User: The target is a Rieske 2Fe-2S domain-containing protein from a Deltaproteobacteria bacterium.

Target sequence: MRKKSPQQRVKSEDIPEGGMTTTKAGTREILLARVDGKIYAIDNACGHSGYPLHKGTLDGYVVTCGWHDARFDVRSGAVLSPGRDLKPIKRFRVVDADDGTIKIGEEK

Starting antibody Fv, with the heavy (H:) and light (L:) chains each numbered sequentially: VH: QVQLVESGGGVVKPGGSLRVSCVVSGFTVSKYDMHWVRQAPGKGLEWVSSIDDGDGTTNYAESVKGRFTISRDNAKNSLYLQMNSLRAEDTAVYYCARGLQGLSPRSESPPWGQGTLVTVSS VL: QAVVTQPPSVSGAPGQRVIISCTGSGSYLGADTPVHWYQQLPGTAPKLLIYGNSKRPSGVPDRFSGSKSGTSASLAITGLQAEDEADYYCQSLLSPDVWVFGGGTKLTVL

Predicted structure:
């Protein structure tokens, strides 16, 4: 009998304005970013190289990958780097749980 | 109030061992990539080693592979560098530094420690 | 040989503009790989001045600016002041988690 495998839970309050952290949902690593009070969730793998986006920088809604400077909008997953043929990064629904933690929905 | 404080430097003979430490405050050591960088007297900066946030994957400069081991102790919020088979060319001030994750224009420059001197001398 | 090259020294008079270059050999300082800049005042630890080629942390004056084109990056200092006399290092990545520093540039204020 397989044990229940809970999603890694992050407290909403542990993500300050302009801050980033990660959480895991199964095998998927998710970037969580708070911008203008709201938490956004996108795949943590850079669309160029797969490098973890949380190791980069965040300025407003723009996350910049630390390896090759690819830029993405955390709201939509849209590519912001001109002249780069990259895929948008998958985005996810964010649900505030009653215990103050964040649950990740499956949404694109 | 981010602070990094190195300690454990001293004089050691060639072939000897020494462990330097970096006590971190103002952030959780396991939430950032952490680095050791050294500077020989009168010389430039040389990257030595890193330990990744999260899973703790380690990397080493070729000049120290097999002799040095980076580690961290999350309970003590501390970073370590175990240095074995020391050579004269390892003489340097050893700094610990936090990786640049999460910087924004509102972030102050992340401080480095002030360094700890390791002298390898017969 | 060094992977990342800086001039060993530069100088300027107060109020003038100086530029410190940082040039990669081979492919390691590629067009997209970011460059960071550090100032080291005599007897002190390095301090980050510029990250991601051109961005300044809070508290770094805008007379310090960075740029990058291809495998060459530059730190420009305008309105040069006596307290700018220091060593300057560029830093980039050899691989995703491995740093490399340039050899450093001593700036002398005349």
């Amino acid at each position: 009998m397989r044990k229940k495998s809970p999603q890694q839970r992050v407290k909403s309050e542990d993500i300050p304005e302009g801050g980033m952290t990660t959480t895991k949902a199964g095998t998927r690593e998710i970037l969580l970013a708070r911008v203008d009070g709201k938490i956004y969730a996108i795949d943590n793998a850079c669309g160029h190289s797969g490098y973890p986006l949380h190791k980069g920088t965040l300025d407003g809604y723009v996350v910049t990958c630390g390896w090759h400077d690819a830029r993405f909008d955390v709201r939509s997953g849209a590519v912001l780097s001109p002249g780069r043929d990259l895929k948008p990064i998958k985005r996810f629904r964010v649900v505030d749980a009653d215990d103050g933690t964040i649950k990740i929905g499956e949404e694109k | 109030q981010v602070q990094l404080v190195e300690s454990g430097g001293g004089v050691v003979k060639p072939g000897g061992s020494l462990r330097v430490s970096c006590v971190v405050s103002g952030f959780t050591v396991s939430k950032y990539d952490m680095h050791w960088v050294r500077q020989a007297p009168g010389k430039g900066l040389e990257w030595v080693s890193s330990i990744d946030d999260g899973d703790g994957t380690t990397n080493y400069a070729e000049s120290v592979k097999g002799r040095f081991t980076i580690s961290r102790d999350n309970a003590k919020n501390s970073l370590y560098l175990q240095m074995n088979s020391l050579r004269a060319e390892d003489t340097a001030v050893y700094y610990c530094a936090r990786g640049l994750q999460g910087l924004s224009p509102r972030s102050e420059s992340p401080p480095w420690g002030q360094g700890t001197l390791v002298t390898v001398s017969s | 040989q060094a992977v990342v090259t800086q001039p060993p020294s530069v100088s300027g008079a107060p109020g003038q503009r100086v530029i410190i270059s940082c040039t990669g050999s081979g492919s390691y300082l590629g067009a997209d790989t970011p460059v960071h800049w550090y100032q080291q005042l005599p007897g002190t630890a390095p301090k980050l001045l510029i990250y991601g080629n051109s961005k300044r942390p809070s508290g770094v004056p805008d007379r310090f600016s960075g740029s990058k084109s291809g495998t060459s990056a530059s730190l420009a200092i305008t309105g040069l002041q006596a307290e700018d006399e220091a060593d300057y290092y560029c830093q980039s990545l050899l691989s995703p988690d491995v740093w490399v520093f340039g050899g450093g540039t001593k700036l002398t204020v005349l």

Model: Every structure and outcome here is a computed prediction, with no experiment to confirm it.

User: What happens with L to H at position L:93 and S to Y at L:95?

Model: The variant scores far below the start, which remains the running best. In CDR-L3, L:L93 rests against target W67, while L:S95 only grazes it. No reliable complex is predicted after the mutations. Trading leucine for a polar ring beside a tryptophan may be costly, but the bulky tyrosine could also be responsible.

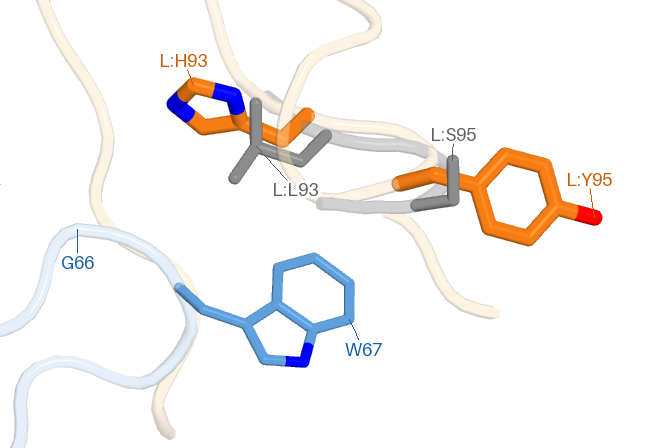
L to H at L:93 and S to Y at L:95 near target G66 and W67, with old side chains gray, new ones orange and target residues blue. Dashes in these pictures mark polar contacts in a single prediction; the text counts only contacts that most of the models share.

User: How about G to K at position H:54, Q to H at H:101 and S to K at L:95?

Model: This is expected to be a stronger binder, and all three mutations enter the running best. In CDR-H2, the glycine has no lasting contact, whereas H:K54 hydrogen-bonds to target T22, forms a salt bridge with E29 and lies against H54. In CDR-H3, H:H101 keeps the glutamine's contact with target K55 and adds H54. L:K95 still only brushes target W67. The new heavy-chain contacts plausibly outweigh the loss of hydrogen bonds from L:K55 to target T64 and from the L:P96 backbone to target Y51.

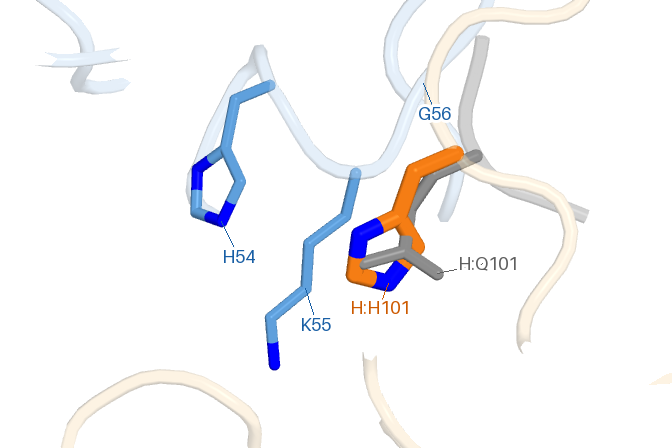
Q to H at H:101, with target H54, K55 and G56.

User: And D to T at position H:55 with K to R at L:95?

Model: It scores about level with the running best, so neither mutation is kept. H:55 makes no persistent contact as either residue, and arginine at L:95 skims target W67 just as lysine does. Elsewhere, H:K54 settles against target E29 and L:D97 loses its hydrogen bond to target Y51. Both mutated positions seem peripheral.

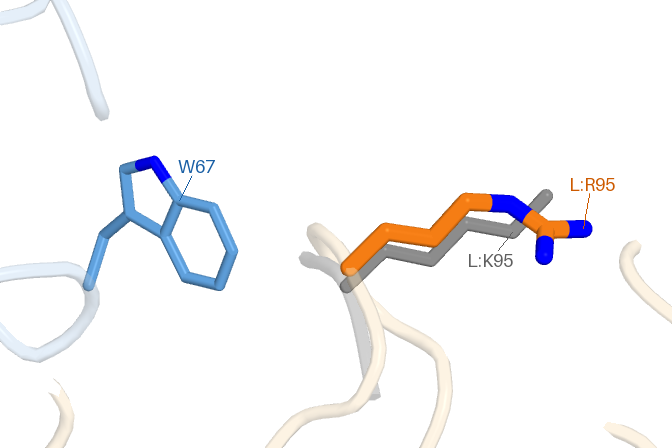
K to R at L:95, beside target W67.

User: What about D to L at position H:53 and P to L at L:96?

Model: A far weaker binder is expected, and the pair is discarded. H:D53 in CDR-H2 hydrogen-bonds to target H54 and pairs with the charge of K55, neither of which a leucine side chain can do. L:P96 in CDR-L3 sits against the target's Y51 and W67 rings. The variant has no dependable placement, so the two effects cannot be separated.

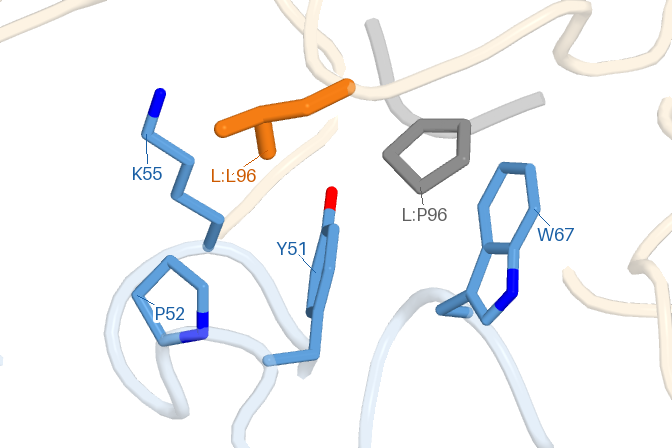
P to L at L:96, with target Y51, P52, K55 and W67.

User: What do P to A at position H:105 and P to I at L:96 do?

Model: They score below the running best. In CDR-H3, H:A105 replaces the proline's packing against target D59 with a backbone hydrogen bond. L:I96 keeps target Y51 but loses W67. H:D33 also stops packing against target K55, and L:D97 loses its hydrogen bond to target Y51. Proline restricts the backbone, so these mutations may loosen both loops.

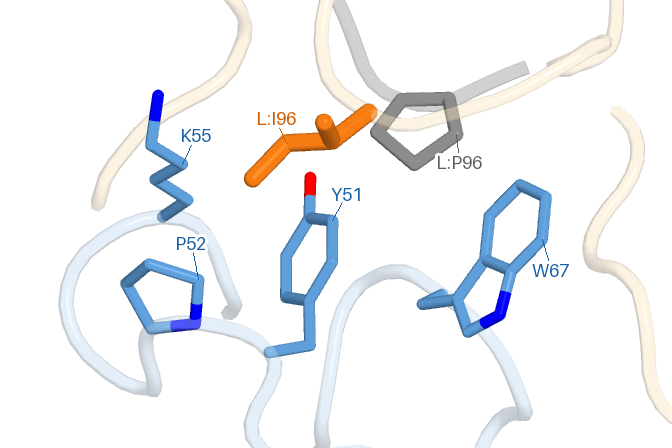
P to I at L:96, among target Y51, P52, K55 and W67.

User: How does H to E at position H:101 fare with D to S at L:32?

Model: The prediction is a weaker binder. H:E101 still touches target K55, but gains no salt bridge and gives up H54. In CDR-L1, L:S32 stays against target H68 but lacks the charge for the aspartate's salt bridge with R84. Either loss could explain the drop.

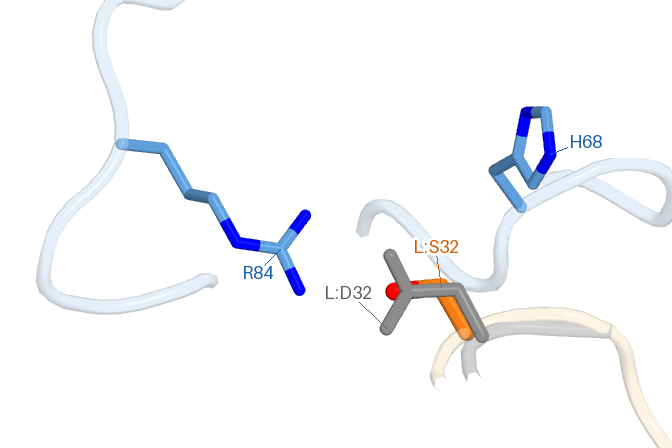
D to S at L:32, with target H68 and R84.

User: Suppose the mutations are K to Y at position H:31, D to L at H:53 and Y to Q at L:51?

Model: That scores far below the running best, with no credible bound arrangement. H:K31 in CDR-H1 only grazes target T21, while the framework residue L:Y51 lays its ring against target T57. Leucine again removes the polar link from H:D53 to target H54 and K55, making it a recurring suspect, though never the only change.

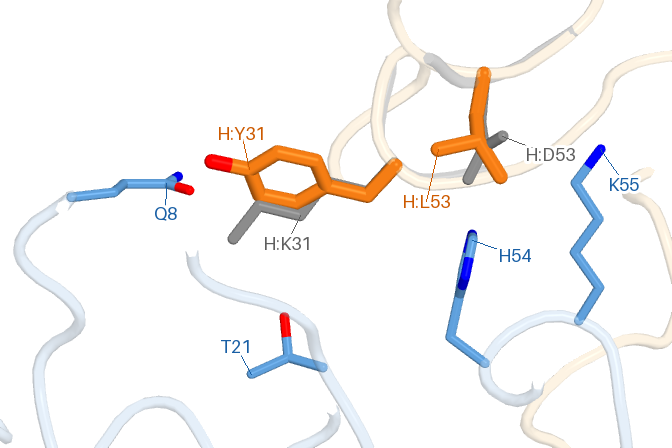
D to L at H:53 and K to Y at H:31, laid onto the earlier design's pose, with target Q8, T21, H54 and K55.

User: What comes of L to R at position L:93 and P to N at L:96?

Model: The design is expected to be a much weaker binder. L:R93 hydrogen-bonds to target Y51 and the G66 backbone, but loses the leucine's packing on W67. L:N96 keeps neither of the proline's aromatic contacts. L:K95 moves against target W67 and H:K54 against E29, without making up the difference. I infer that this aromatic patch prefers nonpolar cover to added hydrogen bonds.

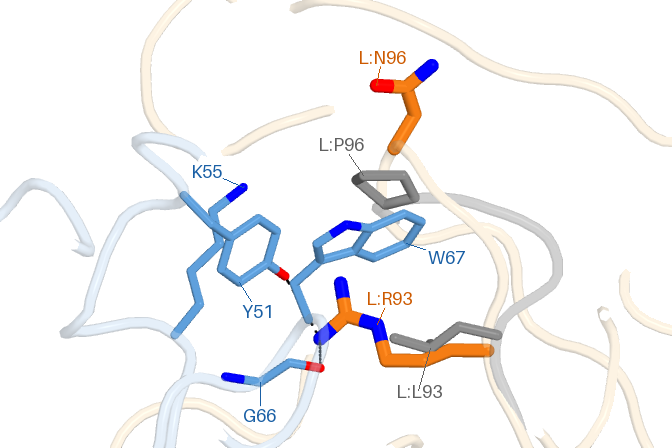
L to R at L:93 and P to N at L:96, with target Y51, K55, G66 and W67.

User: And D to L at position H:53 together with H to W at H:101?

Model: This scores far below the running best. Both original residues engage target H54 and K55, and the variant cannot be placed reliably. Tryptophan may crowd that site, but every variant so far with leucine at H:53 fares this way, so the tryptophan's own effect is unknown.

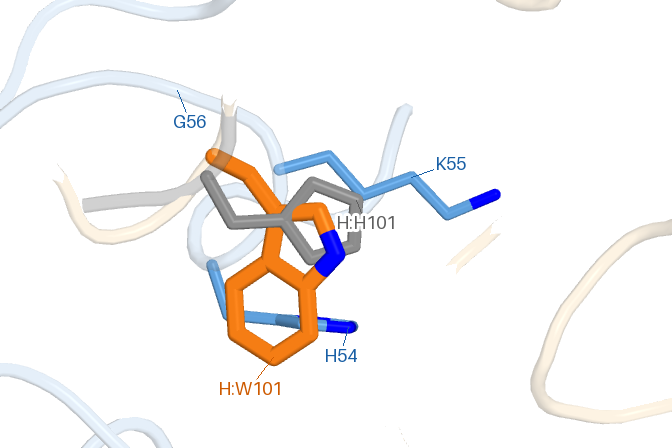
H to W at H:101, with target H54, K55 and G56.

User: What about H to Q at position H:101, S to T at H:104 and E to P at H:108?

Model: These CDR-H3 mutations are expected to give a far weaker binder, and no convincing complex emerges. H:H101 contacts target H54 and K55, H:S104 lightly touches target G18 and L58, and H:E108 has no regular partner. The starting design docks with glutamine at H:101, so that reversion seems an insufficient explanation. The proline might distort the loop, but the contacts cannot show it.

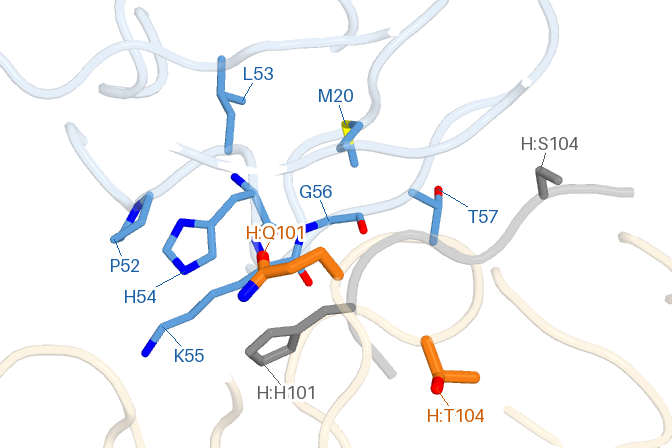
H to Q at H:101 and S to T at H:104, laid onto the earlier design's pose, with target M20 and P52 through T57.

User: How do H to E at position H:101, L to Y at H:103 and Y to Q at L:51 turn out?

Model: Together they score far below the running best, leaving the binding geometry uncertain. H:L103 shares a backbone hydrogen bond with target L58, and L:Y51 covers neighbouring T57. Glutamate at H:101 still allows docking in an earlier trial, so the additional damage may come from disturbing the fit along this target strand.

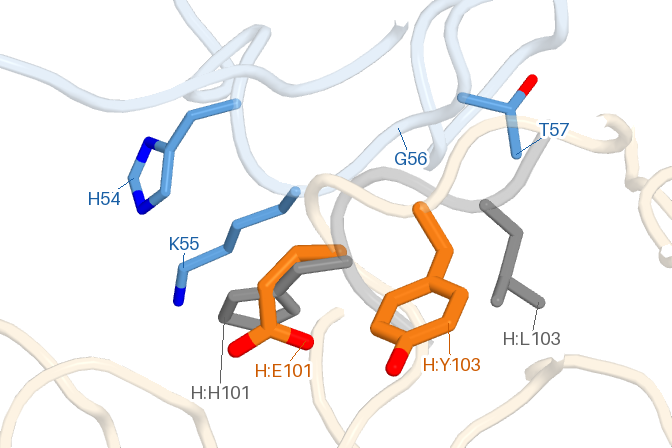
H to E at H:101 and L to Y at H:103, with target H54, K55, G56 and T57.

User: What happens with D to M at position H:53 and K to R at L:95?

Model: A much weaker binder is predicted, with no trustworthy docking. Arginine at L:95, on the fringe of target W67, appears harmless in an earlier trial, which points to the methionine. Like leucine, it cannot replace the aspartate's hydrogen bond to target H54 or its salt bridge with K55.

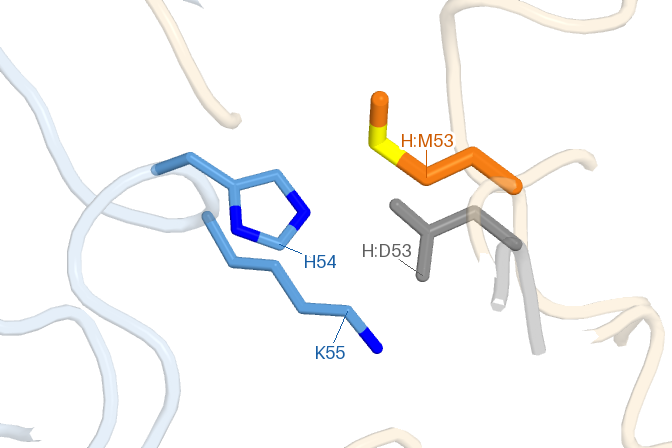
D to M at H:53, beside target H54 and K55.

User: And D to V at position H:52, Y to R at L:51 and D to E at L:97?

Model: The variant scores far below the running best and finds no well-defined position on the target. H:D52 in CDR-H2 and L:D97 in CDR-L3 both form salt bridges with target K55, and L:D97 also hydrogen-bonds to target Y51. Valine removes one charge, glutamate shifts the other, and arginine replaces the ring against target T57. Any of these could contribute.

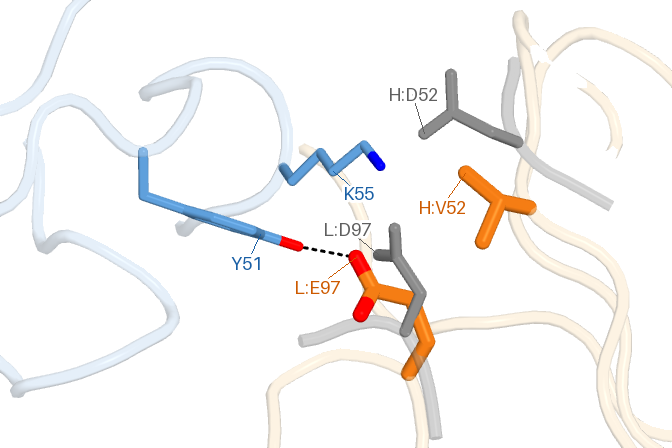
D to E at L:97 and D to V at H:52, with target Y51 and K55.

User: What of D to V at position H:33 and D to P at L:32?

Model: This is expected to be a weaker binder. In CDR-H1, H:V33 still lies against target K55, and L:P32 still meets target H68, but the salt bridges to K55 and R84 are gone. A new hydrogen bond from L:N53 to target D69 does not compensate. Packing alone seems a poor substitute for charge pairing here.

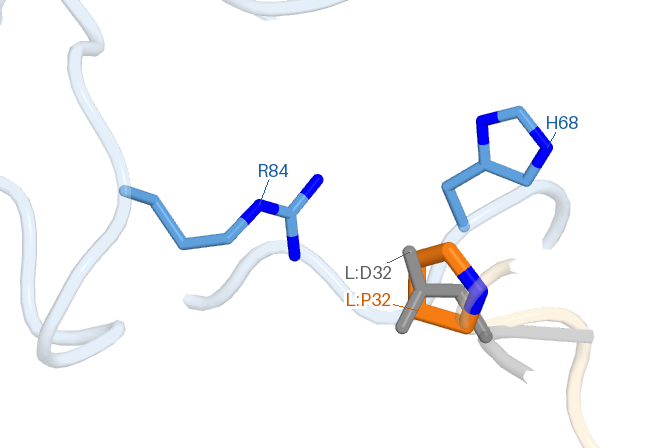
D to P at L:32, with target H68 and R84.

User: How about G to F at position H:102 and P to L at L:96?

Model: The pair scores below the running best. H:F102 keeps the glycine's backbone hydrogen bond to target G56, adds one to H54, and presses against M20, T21 and H54. H:L103 gains target T57, and L:L96 retains target Y51 and W67. These contacts do not explain the decline, though replacing glycine or proline could unsettle a loop's shape.

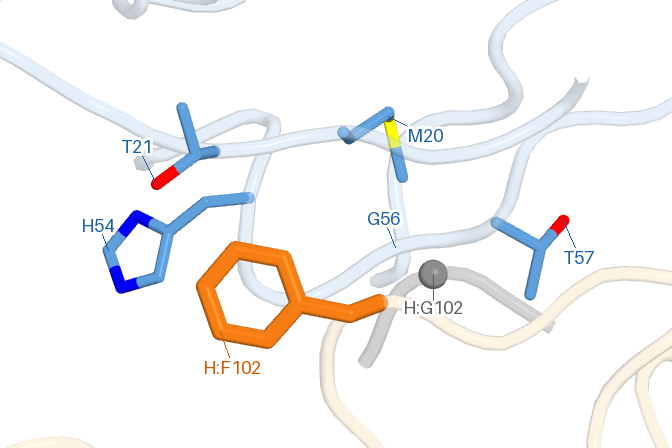
G to F at H:102, with target M20, T21, H54, G56 and T57.

User: What do S to T at position H:104 and P to L at L:34 give?

Model: They give what is expected to be a stronger binder, which becomes the running best. Threonine's extra methyl group turns a glancing contact with target G18 and L58 into packing. In CDR-L1, the proline hardly reaches target G66 and W67, whereas L:L34 nestles against G66, W67, H68 and D69 and forms a backbone hydrogen bond with W67. Unlike proline, leucine has a backbone NH to donate. L:D32 also gains a backbone hydrogen bond with target D69, and H:L103 meets target T57. Both mutations plausibly help.

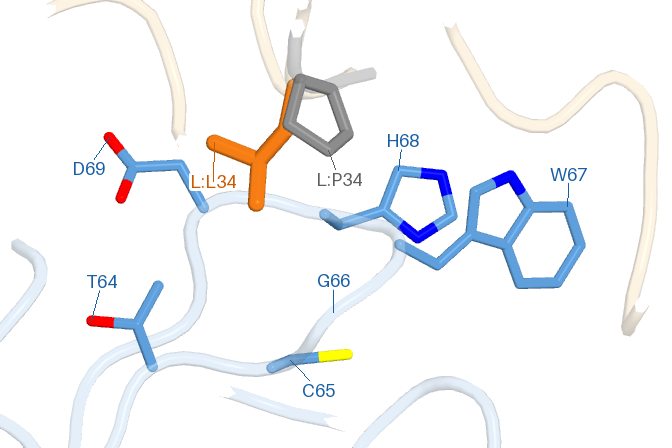
P to L at L:34, along target T64 through D69.

User: And T to I at position L:33 with D to G at L:97?

Model: This scores above the running best, and both mutations are carried forward. L:I33 only brushes target W67 and H68, as the threonine does, while L:G97 gives up the salt bridge to target K55. The contacts do not account for the gain. With H:D33, H:D52 and H:D53 already around that lysine, another acid may be dispensable.

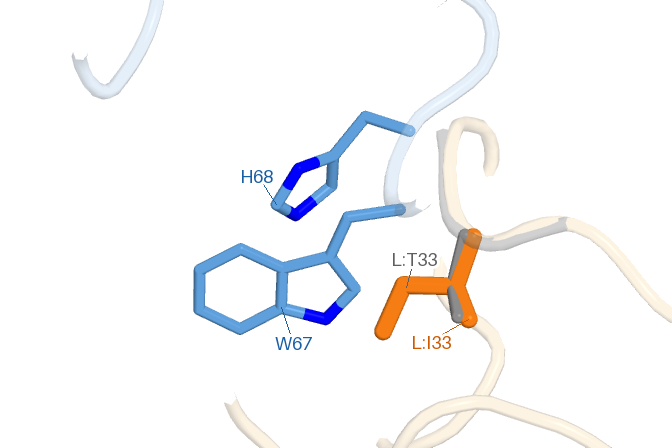
T to I at L:33, near target W67 and H68.

User: What about P to F at position H:105 and K to V at L:55?

Model: A weaker binder is expected, so the running best stands. H:F105 lies against target D59 as the proline does. In CDR-L2, L:K55 now forms a salt bridge with that same aspartate, and valine loses contact. Removing this charge partner is a plausible cause, though both variants lacking proline at H:105 score lower.

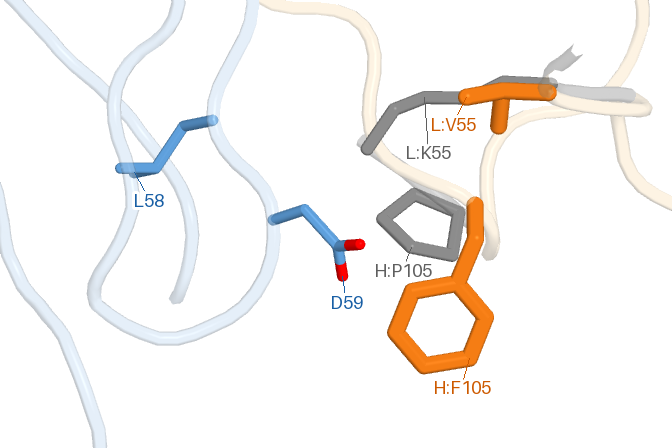
P to F at H:105 and K to V at L:55, with target L58 and D59.

User: Which design is best overall, and what does this target want?

Model: The best design carries H:K54, H:H101, H:T104, L:I33, L:L34, L:K95 and L:G97. It scores far above the start and has a confidently predicted interface.

Its sequence: VH: QVQLVESGGGVVKPGGSLRVSCVVSGFTVSKYDMHWVRQAPGKGLEWVSSIDDKDGTTNYAESVKGRFTISRDNAKNSLYLQMNSLRAEDTAVYYCARGLHGLTPRSESPPWGQGTLVTVSS VL: QAVVTQPPSVSGAPGQRVIISCTGSGSYLGADILVHWYQQLPGTAPKLLIYGNSKRPSGVPDRFSGSKSGTSASLAITGLQAEDEADYYCQSLLKPGVWVFGGGTKLTVL

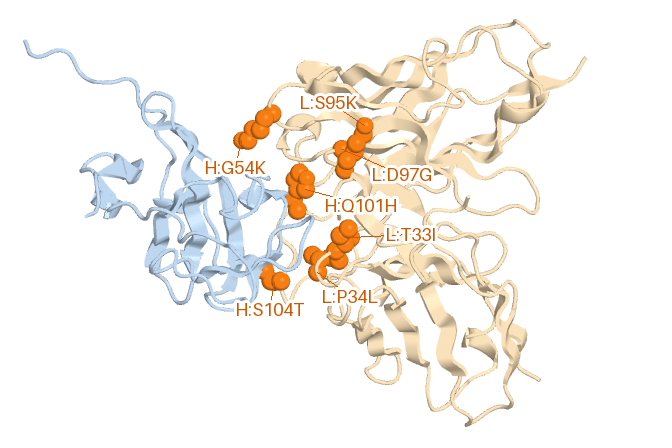
The whole final complex, with the target pale blue, the binder pale orange and side chains that differ from the start as orange spheres.

The predictions favor acids at H:33, H:52 and H:53 around target K55, with the clearest evidence for H:D53, which also hydrogen-bonds to target H54. Beside them, H:K54 reaches target T22 and H54, and H:H101 rests against target K55. Further charge pairs join L:D32 to target R84 and L:K55 to target D59.

They also favor nonpolar L:L93 and L:P96 over target Y51 and W67, and L:L34 along the target's G66 to D69 loop. Across target G56 to D59, H:G102 and H:L103 supply backbone hydrogen bonds, while H:T104, H:P105 and L:Y51 provide close packing.

The changes to avoid are hydrophobic replacements for the heavy-chain acids, polar residues at L:93 and L:96, and loss of the partners for target R84 and D59. Replacing H:G102, H:P105 or L:Y51 also accompanies lower scores. Because every trial combines mutations, these preferences are inferences, and extra contacts alone do not guarantee stronger predicted binding.